Editing a minibinder against a bacterial immunity protein

The target is immunity protein 8 of a polymorphic toxin system from Alphaproteobacteria, possibly a single domain of it. Its site spans several strands, their neighboring loops and part of a helix. The binder, 94 residues long, faces it with two helices and the loop between them. Every structure and outcome described here is computed, not measured.

Target sequence: MKAEVKQYSMVGGEFSSYWPDDVTDFCIGADVTVGPEGVPGGDIFSFQVCTPRWLAHSAGGKPCFIRHTILMDEYDEDVLKSTVRKLVENTTGNSWEEIAKKLARYMFWEFEDYQA

Starting binder sequence: PSRQELIDQYKFVLKFYGDVFNKALMLLNMTIDDDIYDGALEVMHELRPIRIHLERVKNDLDNPDVDVEGYYEQLNEYREQLEEILEWVERAAQ

Predicted structure:
């Protein structure tokens, strides 16, 4: 079973209308819908995209752990999307849950530790 | 409320949702405290229905028969929920 990107979306806005004031100093949230190849629909995976300069300000110059984040030198919508697509296209498993758990190493899976 | 007031409220609540979501996601991404992580995870689950509703409103904004009053009231309810979530997130980040 292979994973496939179905859709990208920006948290709190739209990629089509977004441009940071400084392409080297930004942090945004984004979602990607991922599901089995050739099957409609999927689950939502969330991640941050930020620059080293932004992260340095946020961390106050101190060491930190960081999860679910793409680090890039400057904002480029096509580059961040292609980075996610490469991850998704290289992810395989025997079930959707196995694939989703592998993707969860890199992005917040909407059903991670889900309880009704 | 007018159709333009609905559009303005949608834009406001969408931006507010994004600010709250990004702060909650940052806690989830950077904390090493299990209690903070578990709280941030609960917030992410609480934010999911708000996200779904915002997408529904967005897709219906150019419908001439849209229930302007109904959507406006729903957006106000979500705004109030976002205010409560933000209080927790900001305390957790201290």
């Amino acid at each position: 079973m292979k994973a496939e990107v179905k859709q990208y979306s920006m948290v709190g806005g739209e990629f089509s209308s977004y441009w940071p004031d400084d392409v080297t100093d930004f942090c945004i949230g984004a979602d990607v819908t991922v599901g089995p190849e050739g099957v409609p629909g999927g689950d939502i995976f969330s991640f941050q995209v930020c620059t080293p300069r932004w992260l340095a300000h946020s961390a106050g110059g101190k060491p930190c752990f960081i999860r679910h984040t793409i680090l890039m030198d400057e904002y480029d919508e096509d580059v961040l999307k292609s980075t996610v697509r490469k991850l998704v296209e290289n992810t395989t498993g025997n079930s959707w849950e196995e694939i989703a758990k592998k993707l969860a190493r890199y992005m917040f899976w909407e059903f991670e530790d889900y309880q009704a | 409320p007018s159709r333009q007031e609905l559009i303005d409220q949608y834009k406001f609540v969408l931006k507010f949702y994004g600010d709250v979501f990004n702060k909650a996601l940052m806690l989830l991404n950077m904390t090493i405290d299990d209690d903070i992580y578990d709280g941030a995870l609960e917030v992410m689950h609480e934010l999911r229905p708000i996200r779904i509703h915002l997408e529904r409103v967005k897709n219906d904004l150019d419908n001439p028969d849209v229930d302007v009053e109904g959507y406006y009231e729903q957006l106000n309810e979500y705004r109030e929920q976002l205010e409560e979530i933000l209080e927790w997130v900001e305390r957790a980040a201290q």

Each round edits the baseline, meaning the best design so far. Edited positions always belong to the binder.

The first round puts leucine in place of Asn22 and serine in place of Met26, both in the first helix. This variant may well bind less tightly than the baseline, according to the prediction. Leu22 gives up a hydrogen bond to the backbone of target Gly29 and lies against target Cys27, Ile28 and Gln48. Ser26 trades packing on target Trp54 for hydrogen bonding with target Gln48. Either exchange could be the costly one.

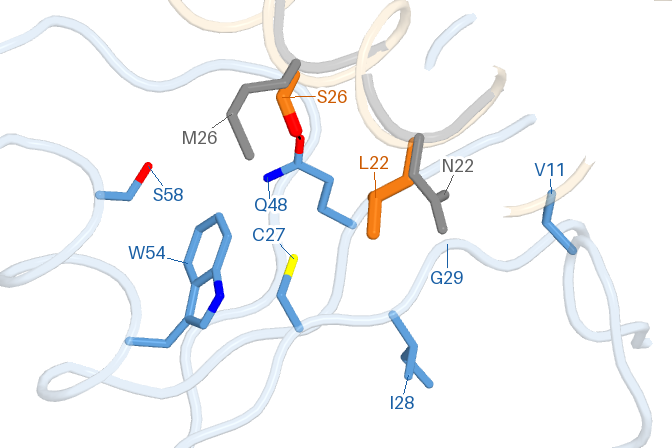
Leucine in place of Asn22 and serine in place of Met26 near target Gly29, Gln48 and Trp54, with old side chains gray, new ones orange and target residues blue. Dashes in these pictures mark polar contacts in a single prediction; only those that persist from model to model count as bonds in the text.

Next come serine in place of Leu14, in the first helix, and aspartate in place of loop residue Thr31. Predicted recognition of the target is poorer. Leucine covers target Gly12, which the small, polar serine hardly reaches. Binder position 31 keeps its backbone hydrogen bond to target Arg67, though its new charge could also matter.

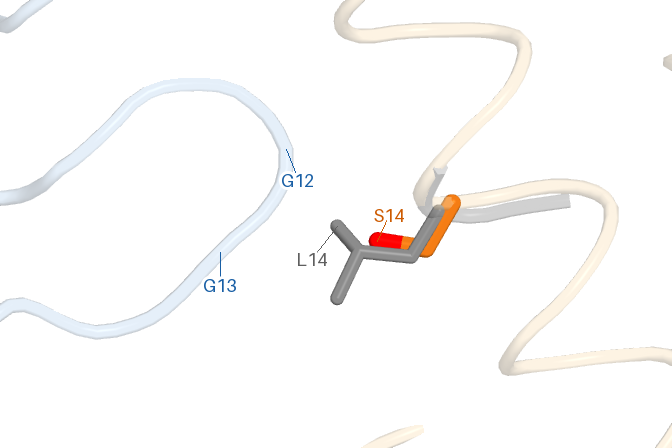
Serine in place of Leu14, beside target Gly12 and Gly13.

With leucine in place of Met30, at the end of the first helix, the computed affinity declines. Methionine rests on target Cys64, whereas leucine shifts to target Ile66. Both are hydrophobic, so the slender, unbranched shape of methionine probably suits this spot better.

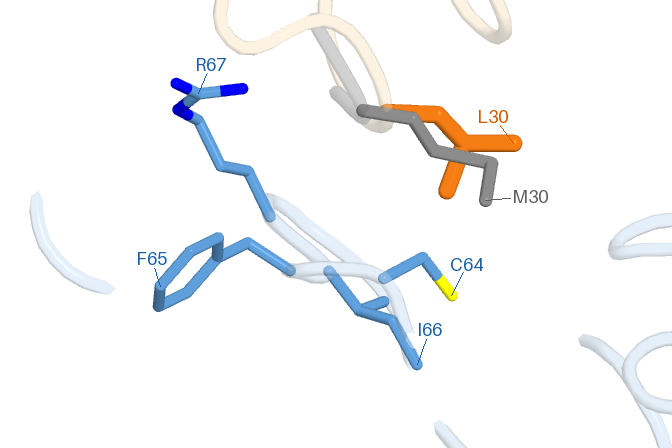
Leucine in place of Met30, with target Cys64, Phe65, Ile66 and Arg67.

The following round puts valine in place of both Met44 and His45, in the second helix. Of the two designs, the better predicted binder is the baseline. Val44 still meets target Phe108, but Val45 loses histidine's hydrogen bond to the backbone of target Glu110 and finds no lasting partner. Valine also favors helices less than methionine does, another possible cost.

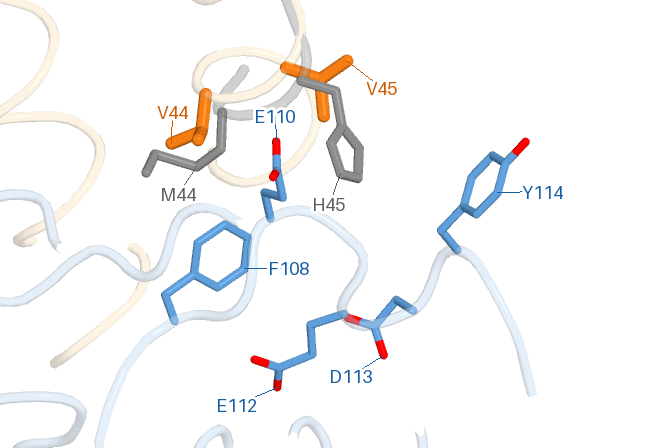
Valine in place of Met44 and His45, near target Phe108 and Glu110.

With methionine in place of Leu25, in the first helix, the modelled interaction is reinforced. Leucine lies against target Phe47 and Gln48. Methionine keeps Gln48 and exchanges Phe47 for Ser46 and Phe108, while binder Asn22 and Asn29 gain backbone hydrogen bonds to target Gln48 and Arg67, respectively. The longer, flexible side chain seems to span this surface better. This variant becomes the baseline.

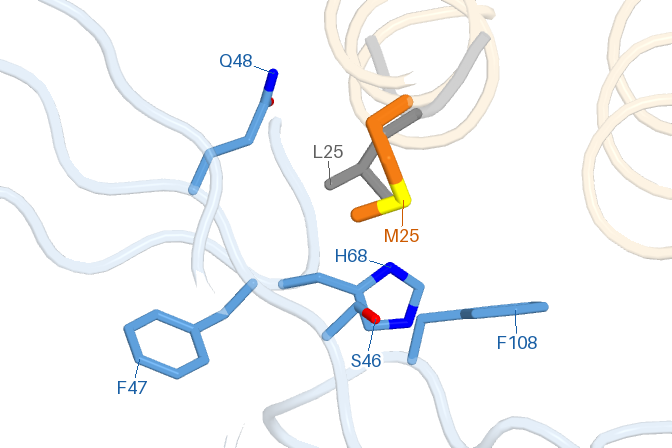
Methionine in place of Leu25, among target Ser46, Phe47, Gln48, His68 and Phe108.

Taken alone, alanine in place of Lys15 gives a variant predicted to bind about as tightly as the baseline. Both side chains only graze target Gly12 from the first helix, so lysine's length and charge appear dispensable. As with any tie, the baseline stays.

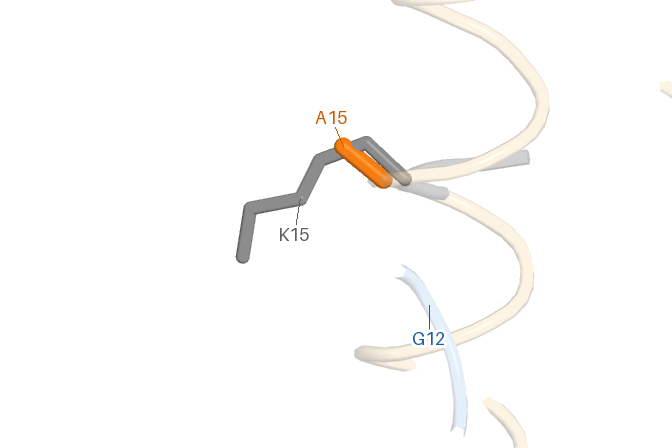
Alanine in place of Lys15, near target Gly12.

Phenylalanine in place of Met25 is then paired with leucine in place of Arg51, in the second helix. Predicted recognition is about equal to the baseline's. The ring keeps methionine's partners and adds target Phe47 and His68. Leu51 loses arginine's salt bridge to target Asp31 and its packing on target Ile44. A gain may be offsetting a loss, or neither edit may matter much.

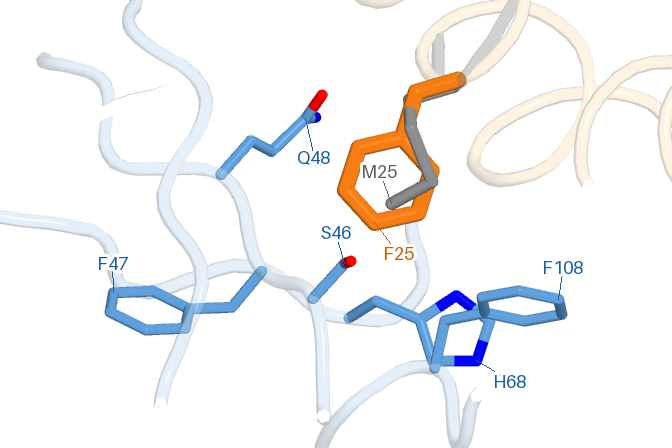
Phenylalanine in place of Met25, among target Ser46, Phe47, Gln48, His68 and Phe108.

With alanine in place of Leu14 and valine in place of Phe21, the computed affinity drops. Both edits shrink hydrophobic side chains on the first helix. Ala14 scarcely meets target Gly12, and Val21 keeps target Val11 but no longer reaches Ser46. Binder Met25 also leaves target Phe108. Thinner coverage of the target is a plausible cause.

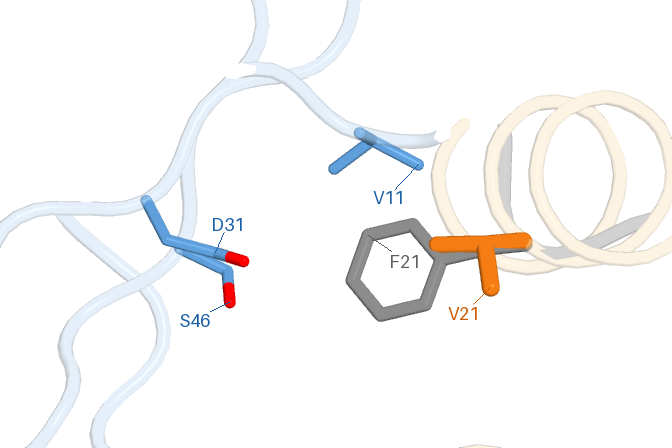
Valine in place of Phe21, with target Val11, Asp31 and Ser46.

Histidine in place of Asn29, late in the first helix, comes with methionine in place of Leu41, in the second. The better predicted binder is the baseline, by a wide margin. Histidine retains hydrogen bonds to target His68 and the Arg67 backbone but loses the one to target Gln48. Met41 keeps target Phe108 and adds Glu112 and Asp113. These modest changes do not readily explain so large a drop.

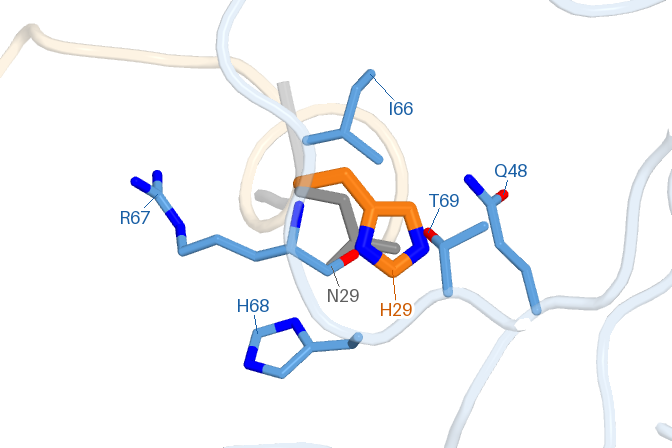
Histidine in place of Asn29, beside target Gln48, Arg67 and His68.

With methionine in place of Gly18 and tryptophan in place of Asn22, the predicted interaction is severely undermined. In the baseline, Gly18 skims target Val11 and Gly12, while Asn22 hydrogen-bonds to target Gly29 and Gln48. The variant cannot be placed reliably on the target, so its contacts are unknown. Added bulk on this face of the first helix may prevent a close approach.

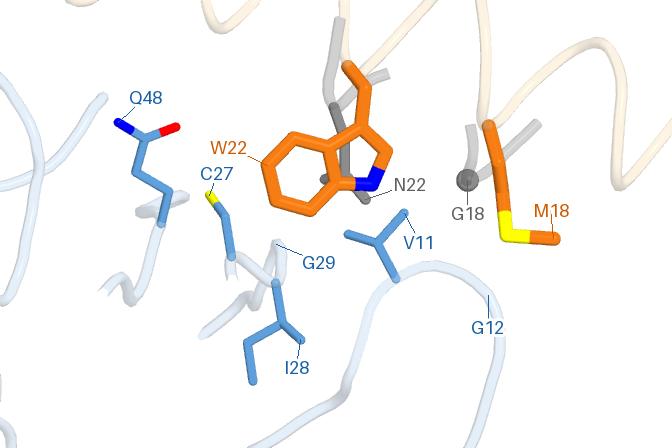
Methionine in place of Gly18 and tryptophan in place of Asn22, near target Val11, Gly12, Gly29 and Gln48.

Arginine in place of His45 yields a variant expected to bind about as tightly as the baseline. By now histidine only brushes target Glu110 and Glu112, and arginine likewise brushes Glu112, Asp113 and Tyr114. No salt bridge forms, so a positive charge merely near acidic residues seems to add little.

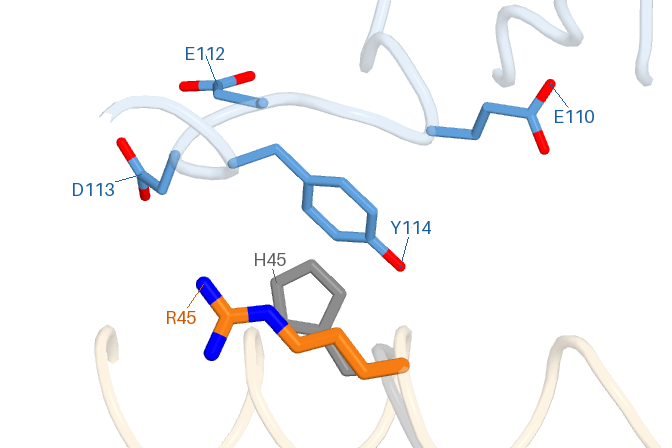
Arginine in place of His45, near target Glu110, Glu112, Asp113 and Tyr114.

The next round puts arginine in place of Met26 and methionine in place of Leu28, both in the first helix. Predicted recognition improves. Arg26 still lies on target Trp54, and an aromatic ring can be a good partner for a positive side chain. Met28 keeps the backbone hydrogen bond to target Arg67 and the packing on Phe108, and adds His68. Binder residues 22, 25 and 29 lose contacts with target Gln48. Neither edit can be credited alone, and both enter the baseline.

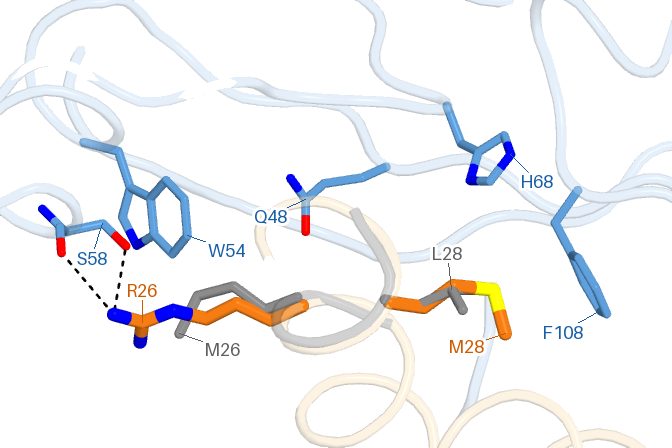
Arginine in place of Met26 and methionine in place of Leu28, with target Trp54, His68 and Phe108.

With leucine in place of Met25 and valine in place of Pro49, the computed affinity falls sharply. Leucine meets only target Phe47, abandoning Ser46, His68 and Phe108, which agrees with the earlier preference for methionine. Binder position 49 has no lasting target contact either way, but removing a proline could reshape the second helix and contribute too.

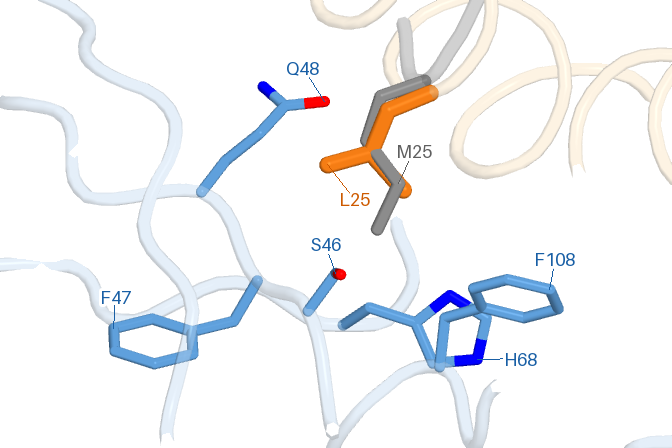
Leucine in place of Met25, among target Ser46, Phe47, His68 and Phe108.

Between the baseline and a variant with arginine in place of Lys58, neither is predicted to be the better binder. Lysine, on the second helix, forms a salt bridge with target Glu14, while arginine hardly touches it. That bridge apparently contributes little.

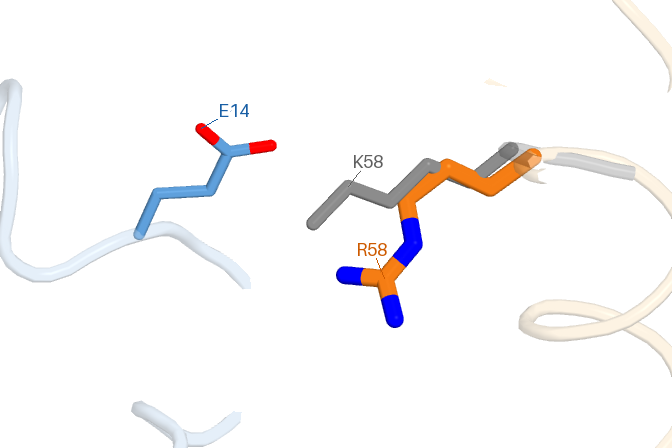
Arginine in place of Lys58, near target Glu14.

With asparagine in place of Met28, the modelled interaction is essentially undisturbed. The backbone hydrogen bond to target Arg67 survives, but packing on target His68 and Phe108 goes. Binder Met25 shifts from target Phe108 toward Phe47 and Gln48, and binder Met30 picks up target Ile66. Either these adjustments compensate or the side chain at position 28 matters little.

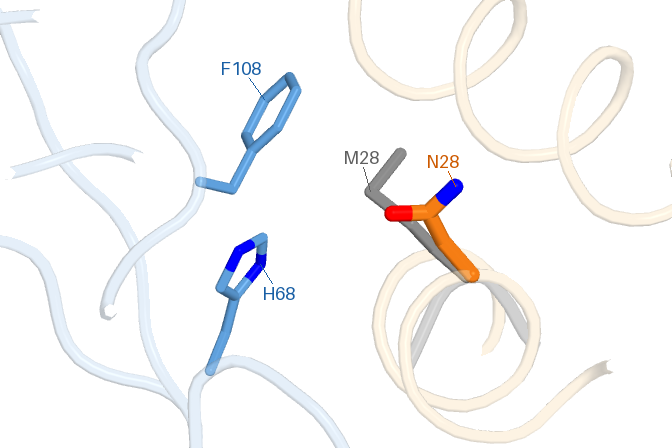
Asparagine in place of Met28, near target His68 and Phe108.

Taken alone, leucine in place of Asn29 gives a variant predicted to bind far less tightly than the baseline. The hydrogen bond between the two backbones at target Arg67 remains, as does packing on Arg67 and His68. Leucine is close to asparagine in size, but its side chain cannot hydrogen-bond to His68 or the Arg67 backbone. The spot probably needs polar groups in a precise arrangement.

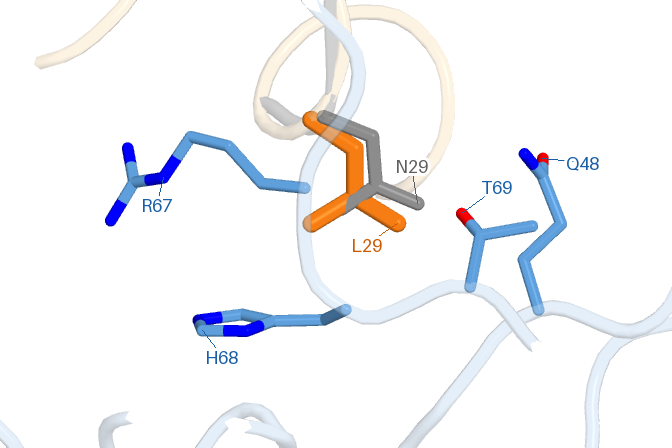
Leucine in place of Asn29, beside target Gln48, Arg67, His68 and Thr69.

With tyrosine in place of Thr31, predicted recognition is poorer. The backbone still bonds to target Arg67 and the ring finds no partner, although binder Met30 gains target Leu55 and Ile66. The contacts do not explain the decline, but threonine may help shape the binder's loop.

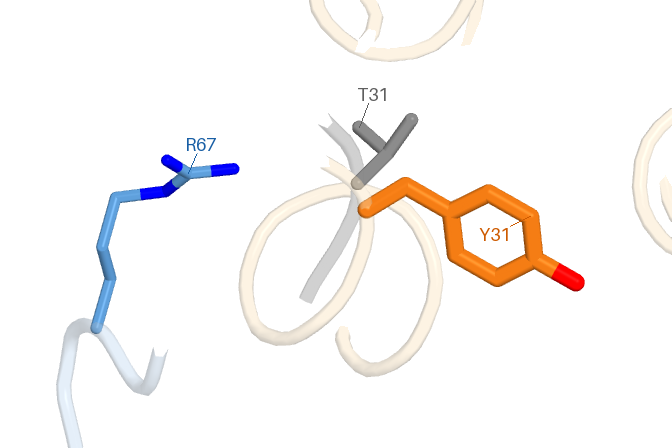
Tyrosine in place of Thr31, near target Arg67.

With valine in place of Arg26 and aspartate in place of Asn29, the computed affinity declines steeply. Val26 still touches target Trp54. Asp29 hydrogen-bonds to target Gln48 and His68, but the bonds to the Arg67 backbone are lost. Aspartate has asparagine's shape with a negative charge and no side-chain hydrogen to donate, which may be the problem, though valine could share the blame.

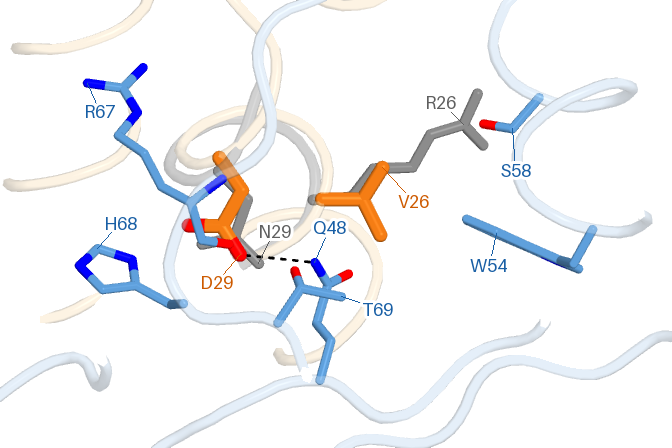
Valine in place of Arg26 and aspartate in place of Asn29, with target Gln48, Trp54, Arg67 and His68.

Phenylalanine in place of Tyr17, in the first helix, is combined with asparagine in place of Arg51. The better predicted binder is the baseline. Phe17 settles against target Val11, which tyrosine only grazes. The short Asn51 loses target Ile44 and the salt bridge to target Asp31, and binder Arg48 leaves target Phe111. An earlier variant lost that same bridge without an overall penalty, so the cause is uncertain.

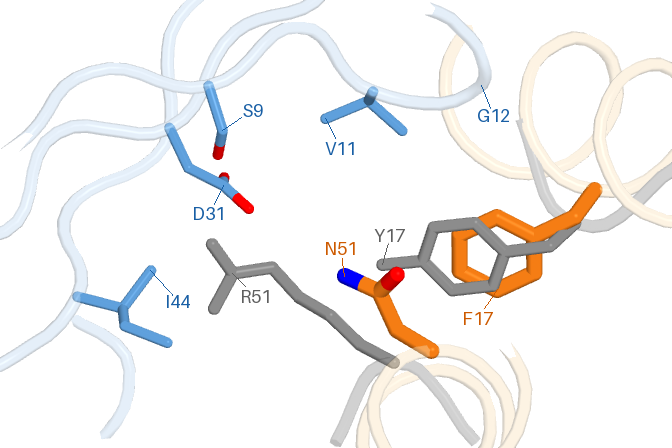
Phenylalanine in place of Tyr17 and asparagine in place of Arg51, with target Val11, Asp31 and Ile44.

The best design overall carries methionine in place of Leu25, arginine in place of Met26 and methionine in place of Leu28. It is predicted to bind far better than the starting design, with a confidently modelled interface.

Final binder sequence: PSRQELIDQYKFVLKFYGDVFNKAMRLMNMTIDDDIYDGALEVMHELRPIRIHLERVKNDLDNPDVDVEGYYEQLNEYREQLEEILEWVERAAQ

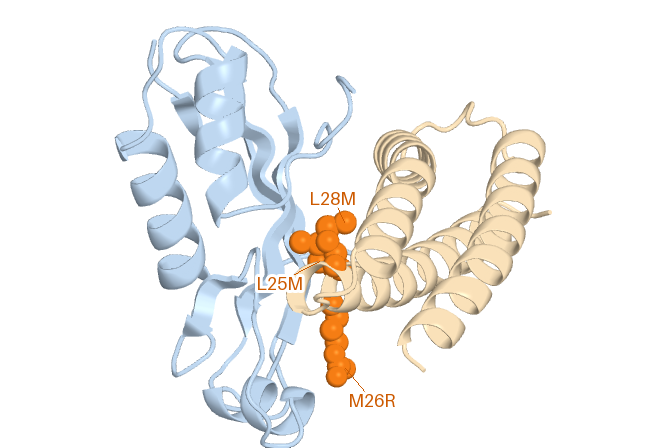
The whole final complex, with the target pale blue, the binder pale orange and the side chains that differ from the start as orange spheres.

The predictions favor a binder anchored by the end of its first helix. Asparagine at binder position 29 pairs with target His68 and the Arg67 backbone, and every variant replacing it fares far worse. Methionine is preferred to leucine at position 25, facing target Ser46, His68 and Phe108, and at position 30, against target Cys64. Arginine at 26, on target Trp54, accompanies a gain, and threonine is favored at 31.

On evidence from paired edits, the predictions also favor large hydrophobic side chains at binder positions 14 and 21, over target Gly12 and Val11. The second helix covers target Phe108 with Leu41 and Met44, and offers Arg48 and Arg51 to target Glu110 and Asp31, though their individual value is unsettled. Binder positions 15, 28, 45 and 58 each tolerate a substitution. The changes to avoid are enlarging positions 18 and 22 together, shrinking the hydrophobic side chains that cover the target, and replacing Asn29, even with a residue of similar shape.